Mutational analysis of a minibinder against a Chromobacterium violaceum esterase

The target was a predicted esterase of the alpha/beta hydrolase fold from Chromobacterium violaceum, or possibly one domain of it.

Target sequence: MIAHSLGCIAVAHYAQCRPDRIAGALLVAPADVERAFVPAELMNFAPVPRHPLPFPSKIVASSNDPFCKTARAARLAGYWQAPITWLQHAGHINADSGHQQWEEGWPLLRQLAWRAQRHLESRTVASATG

Starting minibinder sequence: SEEMLEAFSAEVRAIAARLGVEEIEEPPEPDEDDPDWVNVEFPIPNSALPRLRAAVRSFKAALARRGYQAFASVLPNSEDPDSKNLLLVQVKQ

The predicted pose of the binder on its target:
């Protein structure tokens, strides 16, 4: 699964209800819905989940994202136990920041797919011993 | 709290020493948007990178033994070729 911005927060909430539906997630430019002066419609996404995600994940964050300060993105990575990869000066990692065709994303997605497969294999072994 | 700040400051000095950082110029500061969290950020020399994983593990374990939740992240430092990375450490009660 690949999510961007607010979608990252939605995936984290969905994972609490349906952890079986997601094998792995690439979470790109998570939006900080708990920052000061957020629009009221975004406040419904707060509080963010503060527990490890039940599947392999990776955060990709920008050093100058106007919607999420570096300390806040690092904190999400800590809560979710999601390793973080930093892009310097990549803005919000969207079309306006020049990331419509983001070549660095394919290796990260490939790495995540390998980890998700290993995770599924560990579930199968645990079930076989029960 | 004052007890948490003392413990955090001690562990920040310890991890800095392990990484070859003699002084941290900025004191621990409360997070602007969530003051239950305290942050410290400092450049690390490029030569410290092989030791970083173990140093971070020890830092987090030491604070966890005191009951404090702590995180660490390595950020890019584009302004200094001799210290291409910043270490950001955070703690909450």
């Amino acid at each position: 699964m690949i999510a961007h911005s607010l979608g990252c927060i939605a995936v984290a909430h969905y994972a609490q209800c349906r952890p079986d539906r997601i094998a792995g997630a690439l979470l790109v430019a998570p939006a900080d819905v708990e920052r000061a002066f957020v629009p009221a419609e975004l406040m419904n996404f707060a509080p963010v989940p503060r527990h490890p995600l039940p599947f392999p994940s990776k955060i990709v964050a920008s050093s100058n994202d106007p919607f999420c300060k570096t300390a806040r993105a690092a904190r999400l990575a800590g809560y979710w136990q999601a390793p973080i990869t930093w892009l310097q000066h990549a803005g919000h990692i969207n079309a306006d920041s020049g990331h419509q065709q983001w070549e660095e994303g394919w290796p990260l997605l490939r790495q995540l797919a390998w980890r998700a497969q290993r995770h599924l294999e560990s579930r199968t072994v645990a079930s076989a011993t029960g | 709290s004052e007890e948490m700040l003392e413990a955090f400051s001690a562990e920040v000095r310890a991890i800095a020493a392990r990484l070859g950082v003699e002084e941290i110029e900025e004191p621990p500061e409360p997070d602007e948007d969530d003051p239950d969290w305290v942050n410290v950020e400092f450049p690390i020399p490029n030569s410290a990178l092989p030791r970083l994983r173990a140093a971070v593990r020890s830092f987090k374990a030491a604070l966890a033994r005191r009951g404090y939740q702590a995180f660490a992240s390595v950020l890019p430092n584009s302004e200094d070729p001799d210290s291409k990375n910043l270490l950001l450490v955070q703690v909450k009660q």

All structures and binding outcomes described here were computed predictions, and none was measured.

In the first trial, when W37→L was modeled in the starting design, the complex with the target was strongly destabilized. W37, on the binder's first strand, had packed against R75 and Y79 of a target helix, whereas the leucine variant could not be placed on the target with confidence. A broad indole ring can lie against both an arginine side chain and a tyrosine, and in this parent the smaller leucine apparently could not replace it. The starting design remained the parent.

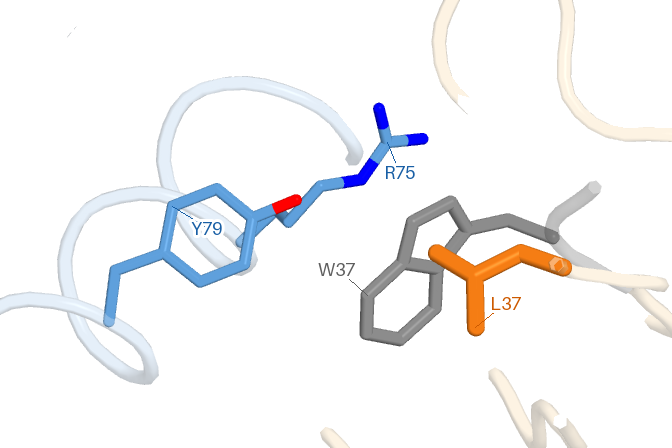
W37→L beside target R75 and Y79, with the old side chain in gray, the new one in orange and the target's residues in blue. These views use one predicted model apiece and draw its polar contacts as dashes; only those that persist from model to model count as bonds in the text.

In the second trial, D33→S + Q90→N was predicted to weaken binding. Binder loop residue D33 had lain close to the like charge of target D32, while Q90, on the third strand, had hydrogen-bonded to target R75 and to the backbone of target A71. The variant had no reliable binding geometry and was set aside. Serine should have relieved the repulsion, but asparagine is shorter than glutamine and may have fallen short of its partners. The two effects could not be separated.

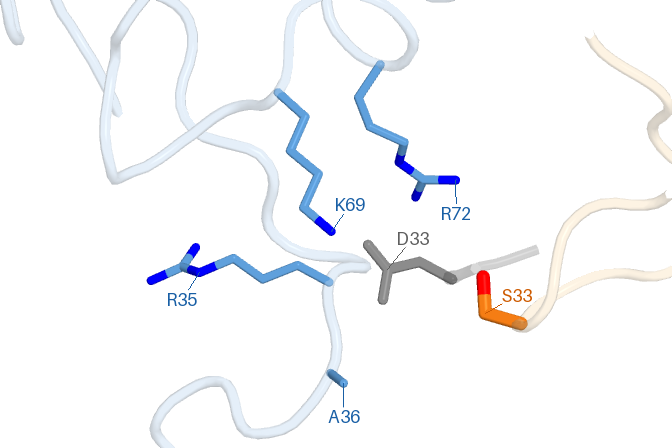
D33→S, superimposed on the parent's pose, near target R35, A36, K69 and R72.

In the third trial, D33→N + F71→V + L88→F was a large predicted loss for binding. F71, on the binder's second strand, had covered target R75, G78 and Y79, and L88, on the third, had rested on target A71. No convincing complex emerged. Besides neutralizing D33, the mutations removed an aromatic ring from one contact with the helix and added bulk at another, either of which could have spoiled the fit. None was retained.

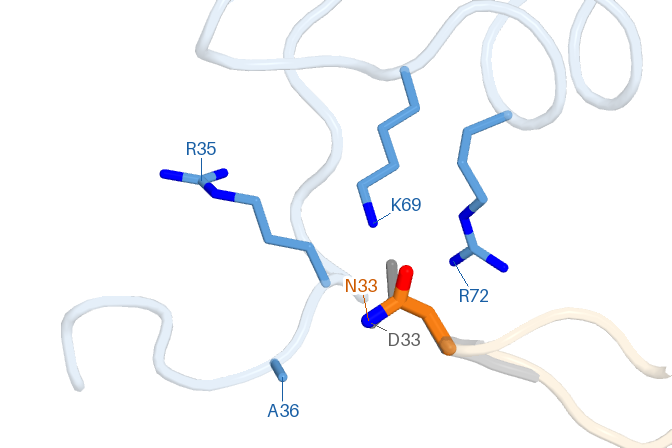
D33→N, overlaid on the parent's pose, with target R35, A36, K69 and R72.

In the fourth trial, modeling D34→G + W37→F + S73→V greatly destabilized the complex. Binder loop residue D34 had only grazed target R50, R72 and R75, W37 had packed on the target helix, and S73, on the second strand, had hydrogen-bonded to target W86. The variant's position on the target was uncertain. It had lost an acid near several arginines, part of an aromatic surface and a hydroxyl group, so more than one cause was plausible. The parent was kept.

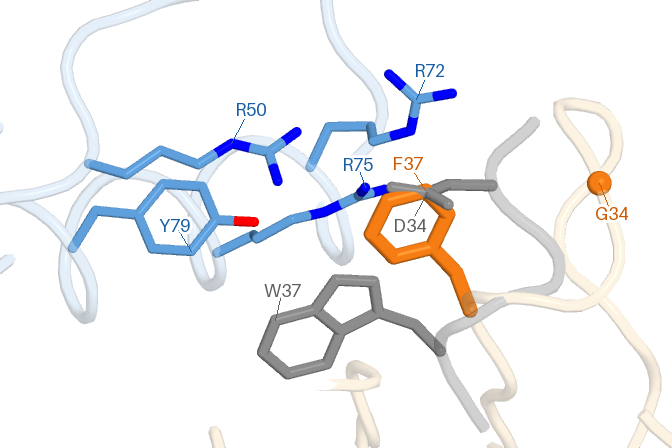
W37→F and D34→G, shown with target R50, R72, R75 and Y79.

In the fifth trial, W37→L + S73→T + V74→Y was expected to weaken binding severely, and it too was discarded. The parent had used W37 against target R75 and Y79, and both S73 and the backbone of V74 for hydrogen bonds to target W86. The variant found no dependable arrangement. Since W37→L alone had been enough to cause a large loss in this parent, the result said little about the two mutations on the second strand.

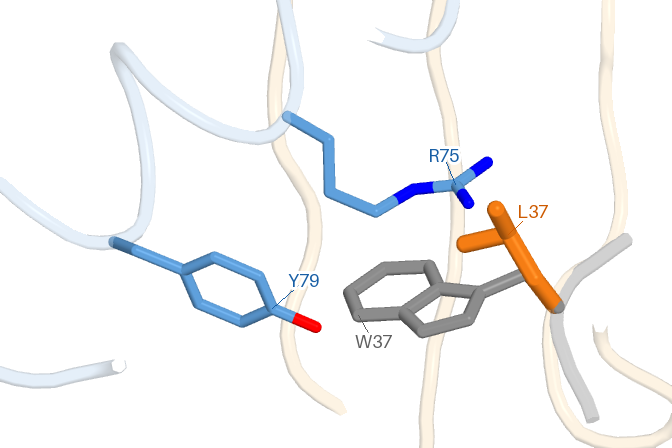
W37→L, placed on the parent's pose, next to target R75 and Y79.

In the sixth trial, D33→N + F71→N was a heavy loss for modeled binding, leaving the parent unchanged. The charge of binder D33 near target D32 was removed, but the ring of F71 was also exchanged for a small polar amide, and the complex could no longer be resolved with confidence. Glycine has no side chain, so target G78 leaves a flat patch on the helix that a ring can cover. Asparagine was probably a poor substitute there, although its effect was not isolated.

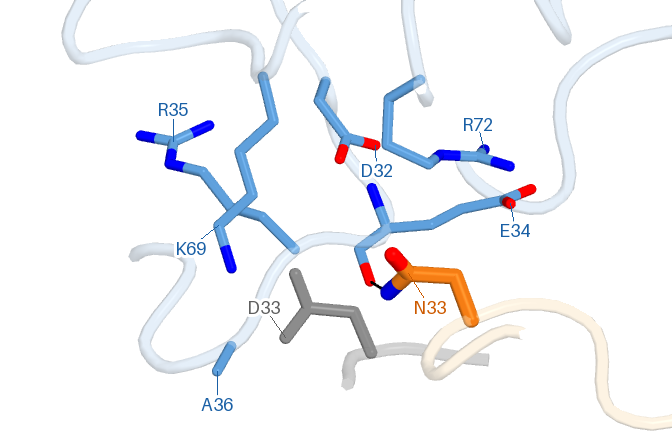
D33→N among target D32, E34, R35, A36, K69 and R72.

In the seventh trial, when N39→F + S73→T + V91→W was modeled, the complex was stabilized. On the binder's first strand, N39 had hydrogen-bonded to target R75, whereas F39 packed on target A71. T73 preserved the serine's hydrogen bond to target W86 and added packing against W86 and A74, as might be expected from threonine's extra methyl group. Position 91, on the third strand, made no persistent target contact as either valine or tryptophan. Elsewhere, binder D34 gained a salt bridge to target R75, binder E32 lost its salt bridge to target K69, and binder D33 no longer lay close to target D32. Better nonpolar coverage of the target's alanines may have contributed, but no single mutation could be credited. The triple mutant became the parent.

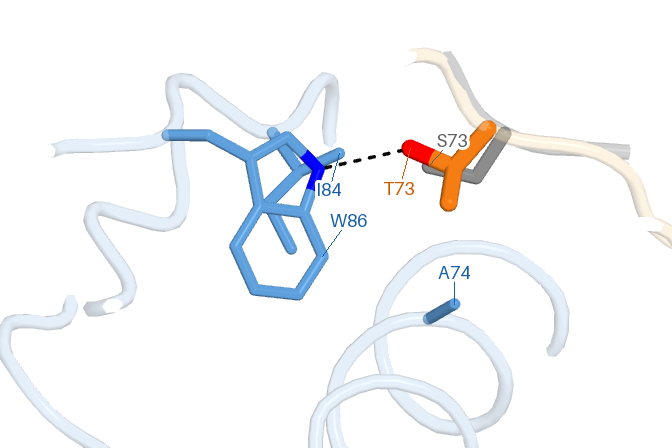
S73→T with target A74, I84 and W86.

In the eighth trial, E32→P had essentially no effect on predicted binding. In the new parent this binder loop residue had no lasting contact with the target, and proline made none either. Removing the charge and restricting the backbone thus seemed to cost little in this pose. With nothing gained, E32 was retained.

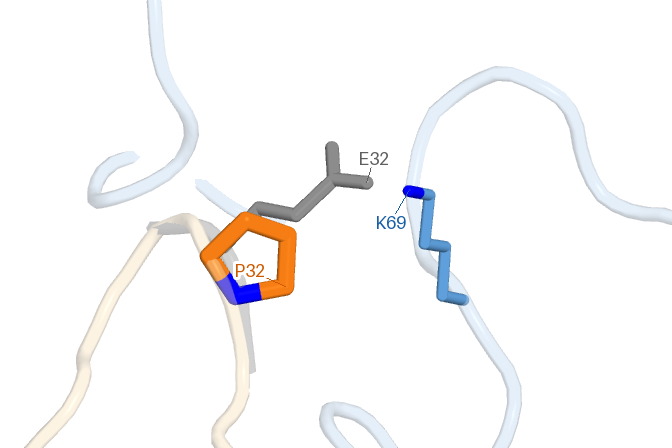
E32→P in the vicinity of target K69.

In the ninth trial, F71→W was a loss for computed binding. Tryptophan packed on the same target residues as phenylalanine, namely R75, G78 and Y79, so the contacts alone did not explain the decline. The larger ring may have fitted less comfortably between the binder's strand and the target helix. The mutation was not adopted.

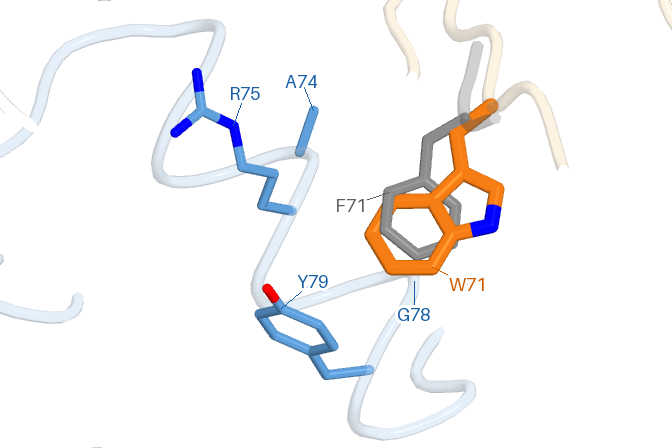
F71→W against target A74, R75, G78 and Y79.

In the tenth trial, with F71→V modeled alone, the complex was sharply destabilized. Valine reached only target A74, giving up the packing of phenylalanine on R75, G78 and Y79. The short, branched side chain evidently could not span this part of the helix. Together with the tryptophan result, this suggested that the site preferred a ring of phenylalanine's size, and F71 stayed in place.

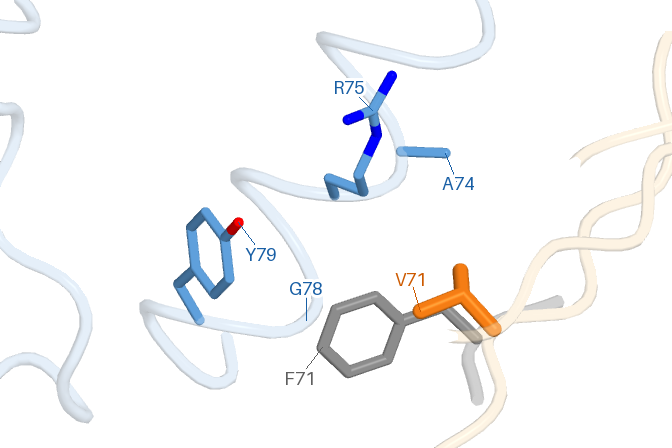
F71→V alongside target A74, R75, G78 and Y79.

In the eleventh trial, W37→L was predicted to improve binding. Where tryptophan had packed on target R75 and Y79, leucine packed on A71, R72 and R75, and the binder shifted on the target. Binder F71 left target R75 and Y79 for A74, A77 and I84 while staying on G78, and binder D31 lost its salt bridge to target R75. The same mutation had been very damaging in the starting design, so its effect depended on the background, which now included F39, T73 and W91. These residues probably supported an alternative pose that the smaller side chain made accessible. This variant became the parent.

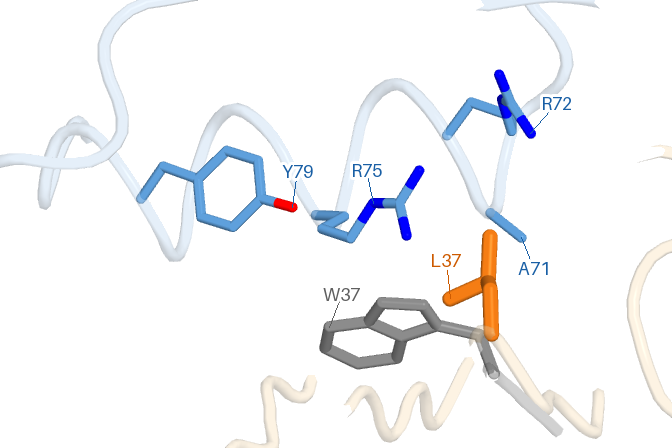
W37→L with target A71, R72, R75 and Y79.

In the twelfth trial, I15→L + V74→L + E79→D was a major predicted loss for binding. Neither I15, in the binder's first helix, nor E79, in a binder loop, had touched the target consistently, and V74 had only brushed target W86. Nevertheless, the variant had no well-defined placement. Such sparse contacts did not account for the result, although an indirect effect on the binder's fold was possible. All three mutations were dropped.

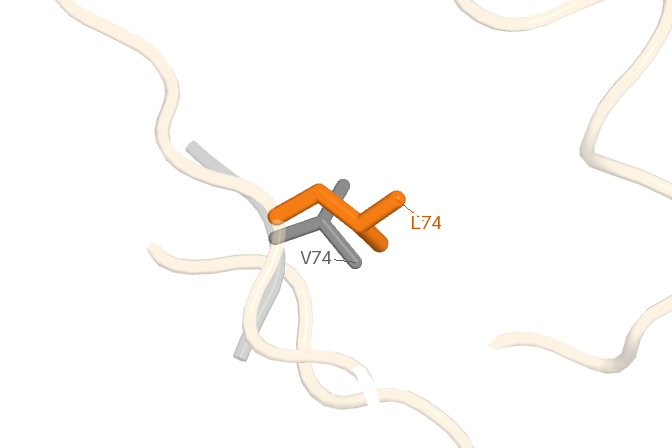
V74→L, superimposed on the parent's pose, with no target residue close enough to be drawn.

In the thirteenth trial, modeling F71→N + P76→H markedly destabilized the complex. Binder F71 now lay on a nonpolar patch formed by target A74, A77, G78 and I84, while P76, in the loop after the second strand, lightly touched target W86 and Q88. No trustworthy pose was obtained. A polar amide on that patch was a likely liability, consistent with the other substitutions of F71, but the loss of proline's rigidity could also have contributed. The parent was retained.

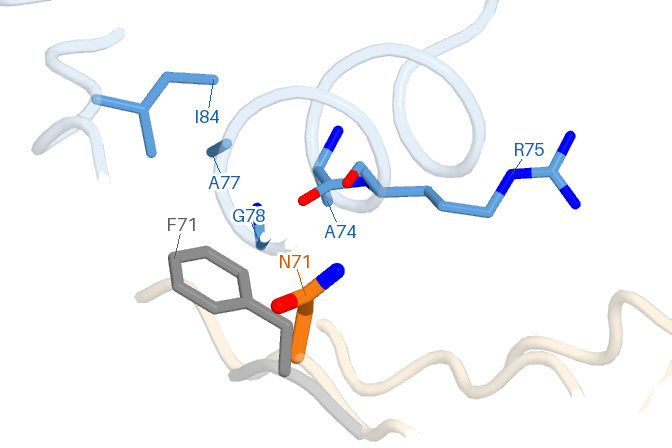
F71→N, overlaid on the parent's pose, facing target A74, R75, A77, G78 and I84.

In the fourteenth trial, E32→P was computed to weaken binding. Glutamate and proline each made only marginal contact with target K69, so the contacts offered no clear explanation. The mutation had been neutral before the pose shifted, and the binder's loop may since have come to depend more on its flexibility or on attraction to the lysine. E32 was again kept.

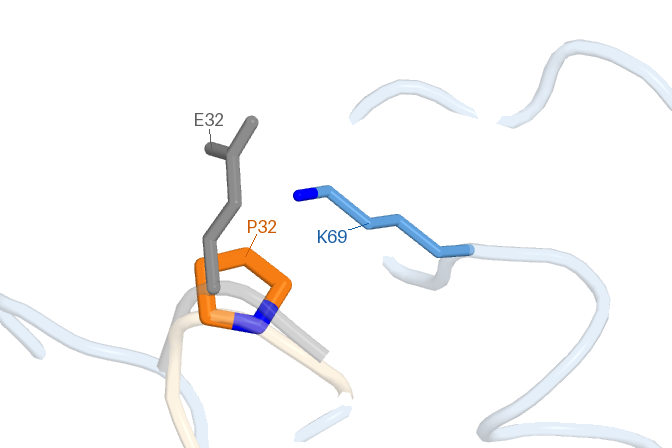
E32→P near target K69.

In the fifteenth trial, W91→L was a loss for predicted binding. In the shifted pose, binder W91 packed on target R75, G78 and Y79, the patch that F71 had originally covered. Leucine touched the same residues, but a hydrogen bond from binder S78 to target Q88 disappeared. The broad indole probably covered the helix more fully and held the binder more steadily. W91 was retained, and its place here offered a possible reason why the binder could now do without W37.

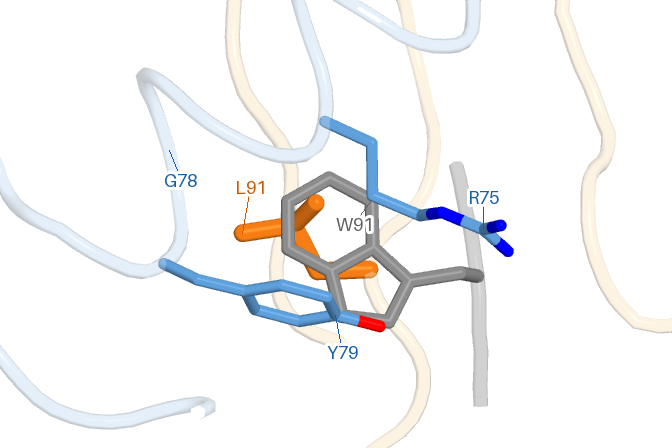
W91→L against target R75, G78 and Y79.

In the sixteenth trial, when D33→Y + L87→R was modeled, the complex was severely destabilized. Binder D33 had packed on target A36, and L87, on the third strand, on target T70. The variant could not be positioned reliably. Tyrosine may have crowded the target loop, and arginine brought a positive charge toward a surface already bearing K69 and R72. Either could have been responsible, and neither was carried forward.

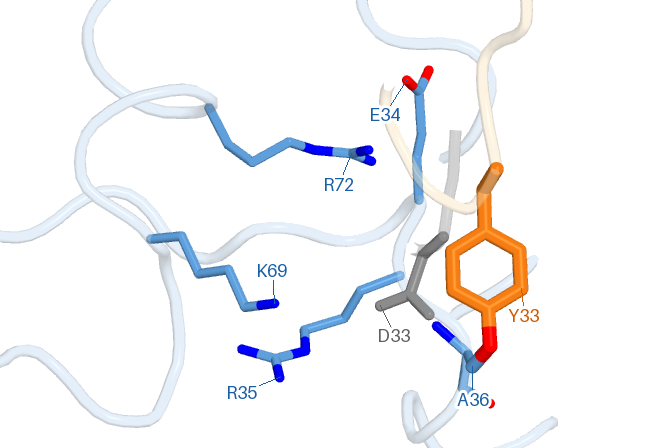
D33→Y with target E34, R35, A36, K69 and R72.

In the seventeenth trial, P27→E + N85→K improved predicted binding. Position 27 lay in a binder loop and position 85 on the third strand, and neither had a stable target contact before or after mutation. The contacts therefore did not explain the gain, which may have arisen indirectly from the binder's conformation or charge distribution. Both mutations were carried forward.

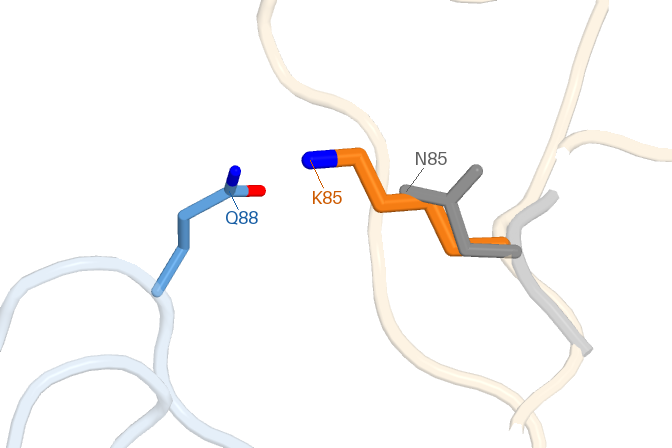
N85→K, shown with target Q88.

This variant was the best design overall. It carried P27→E + W37→L + N39→F + S73→T + N85→K + V91→W, and its confidently modeled complex was predicted to bind far better than the starting design.

Final minibinder sequence: SEEMLEAFSAEVRAIAARLGVEEIEEEPEPDEDDPDLVFVEFPIPNSALPRLRAAVRSFKAALARRGYQAFATVLPNSEDPDSKKLLLVQWKQ

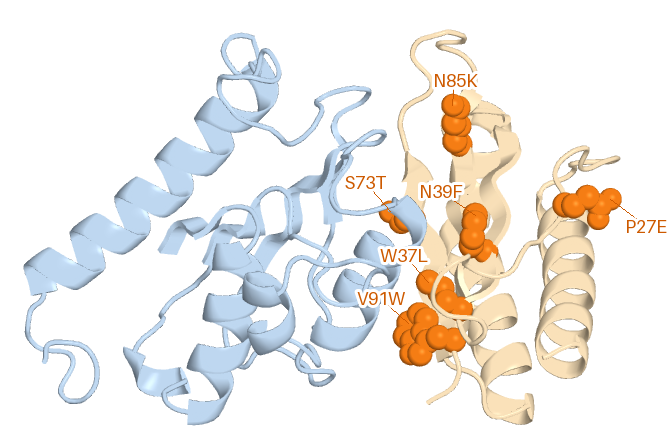
The whole final complex, with the target in pale blue, the binder in pale orange and side chains that differ from the start as orange spheres.

Taken together, the predictions favored a binder that laid nonpolar strand residues across the target helix from T70 to Y79. Phenylalanine was preferred at binder position 71, over target A74, A77, G78 and I84, and tryptophan at position 91, over target R75, G78 and Y79. Leucine at position 37 suited target A71, R72 and R75, but only once F39, T73 and W91 had been introduced. Binder F39 and V89 also covered target A71, and L87 covered target T70. On the neighboring target strand, W86 received a hydrogen bond and packing from the small hydroxyl-bearing T73, with further packing from L75, while binder P76 rested on target Q88.

The favored design also met the target's basic residues with an acidic loop, in which binder D31, E32 and D34 formed salt bridges with target R72, K69 and R75, respectively, and D33 hydrogen-bonded to the backbone of target A36. The predictions disfavored a smaller or larger side chain at binder position 71, leucine in place of W91 and, in the shifted pose, proline at position 32. Asparagine at 71, tyrosine at 33 and arginine at 87 appeared only in combinations that lost predicted binding, so the case against each was less certain.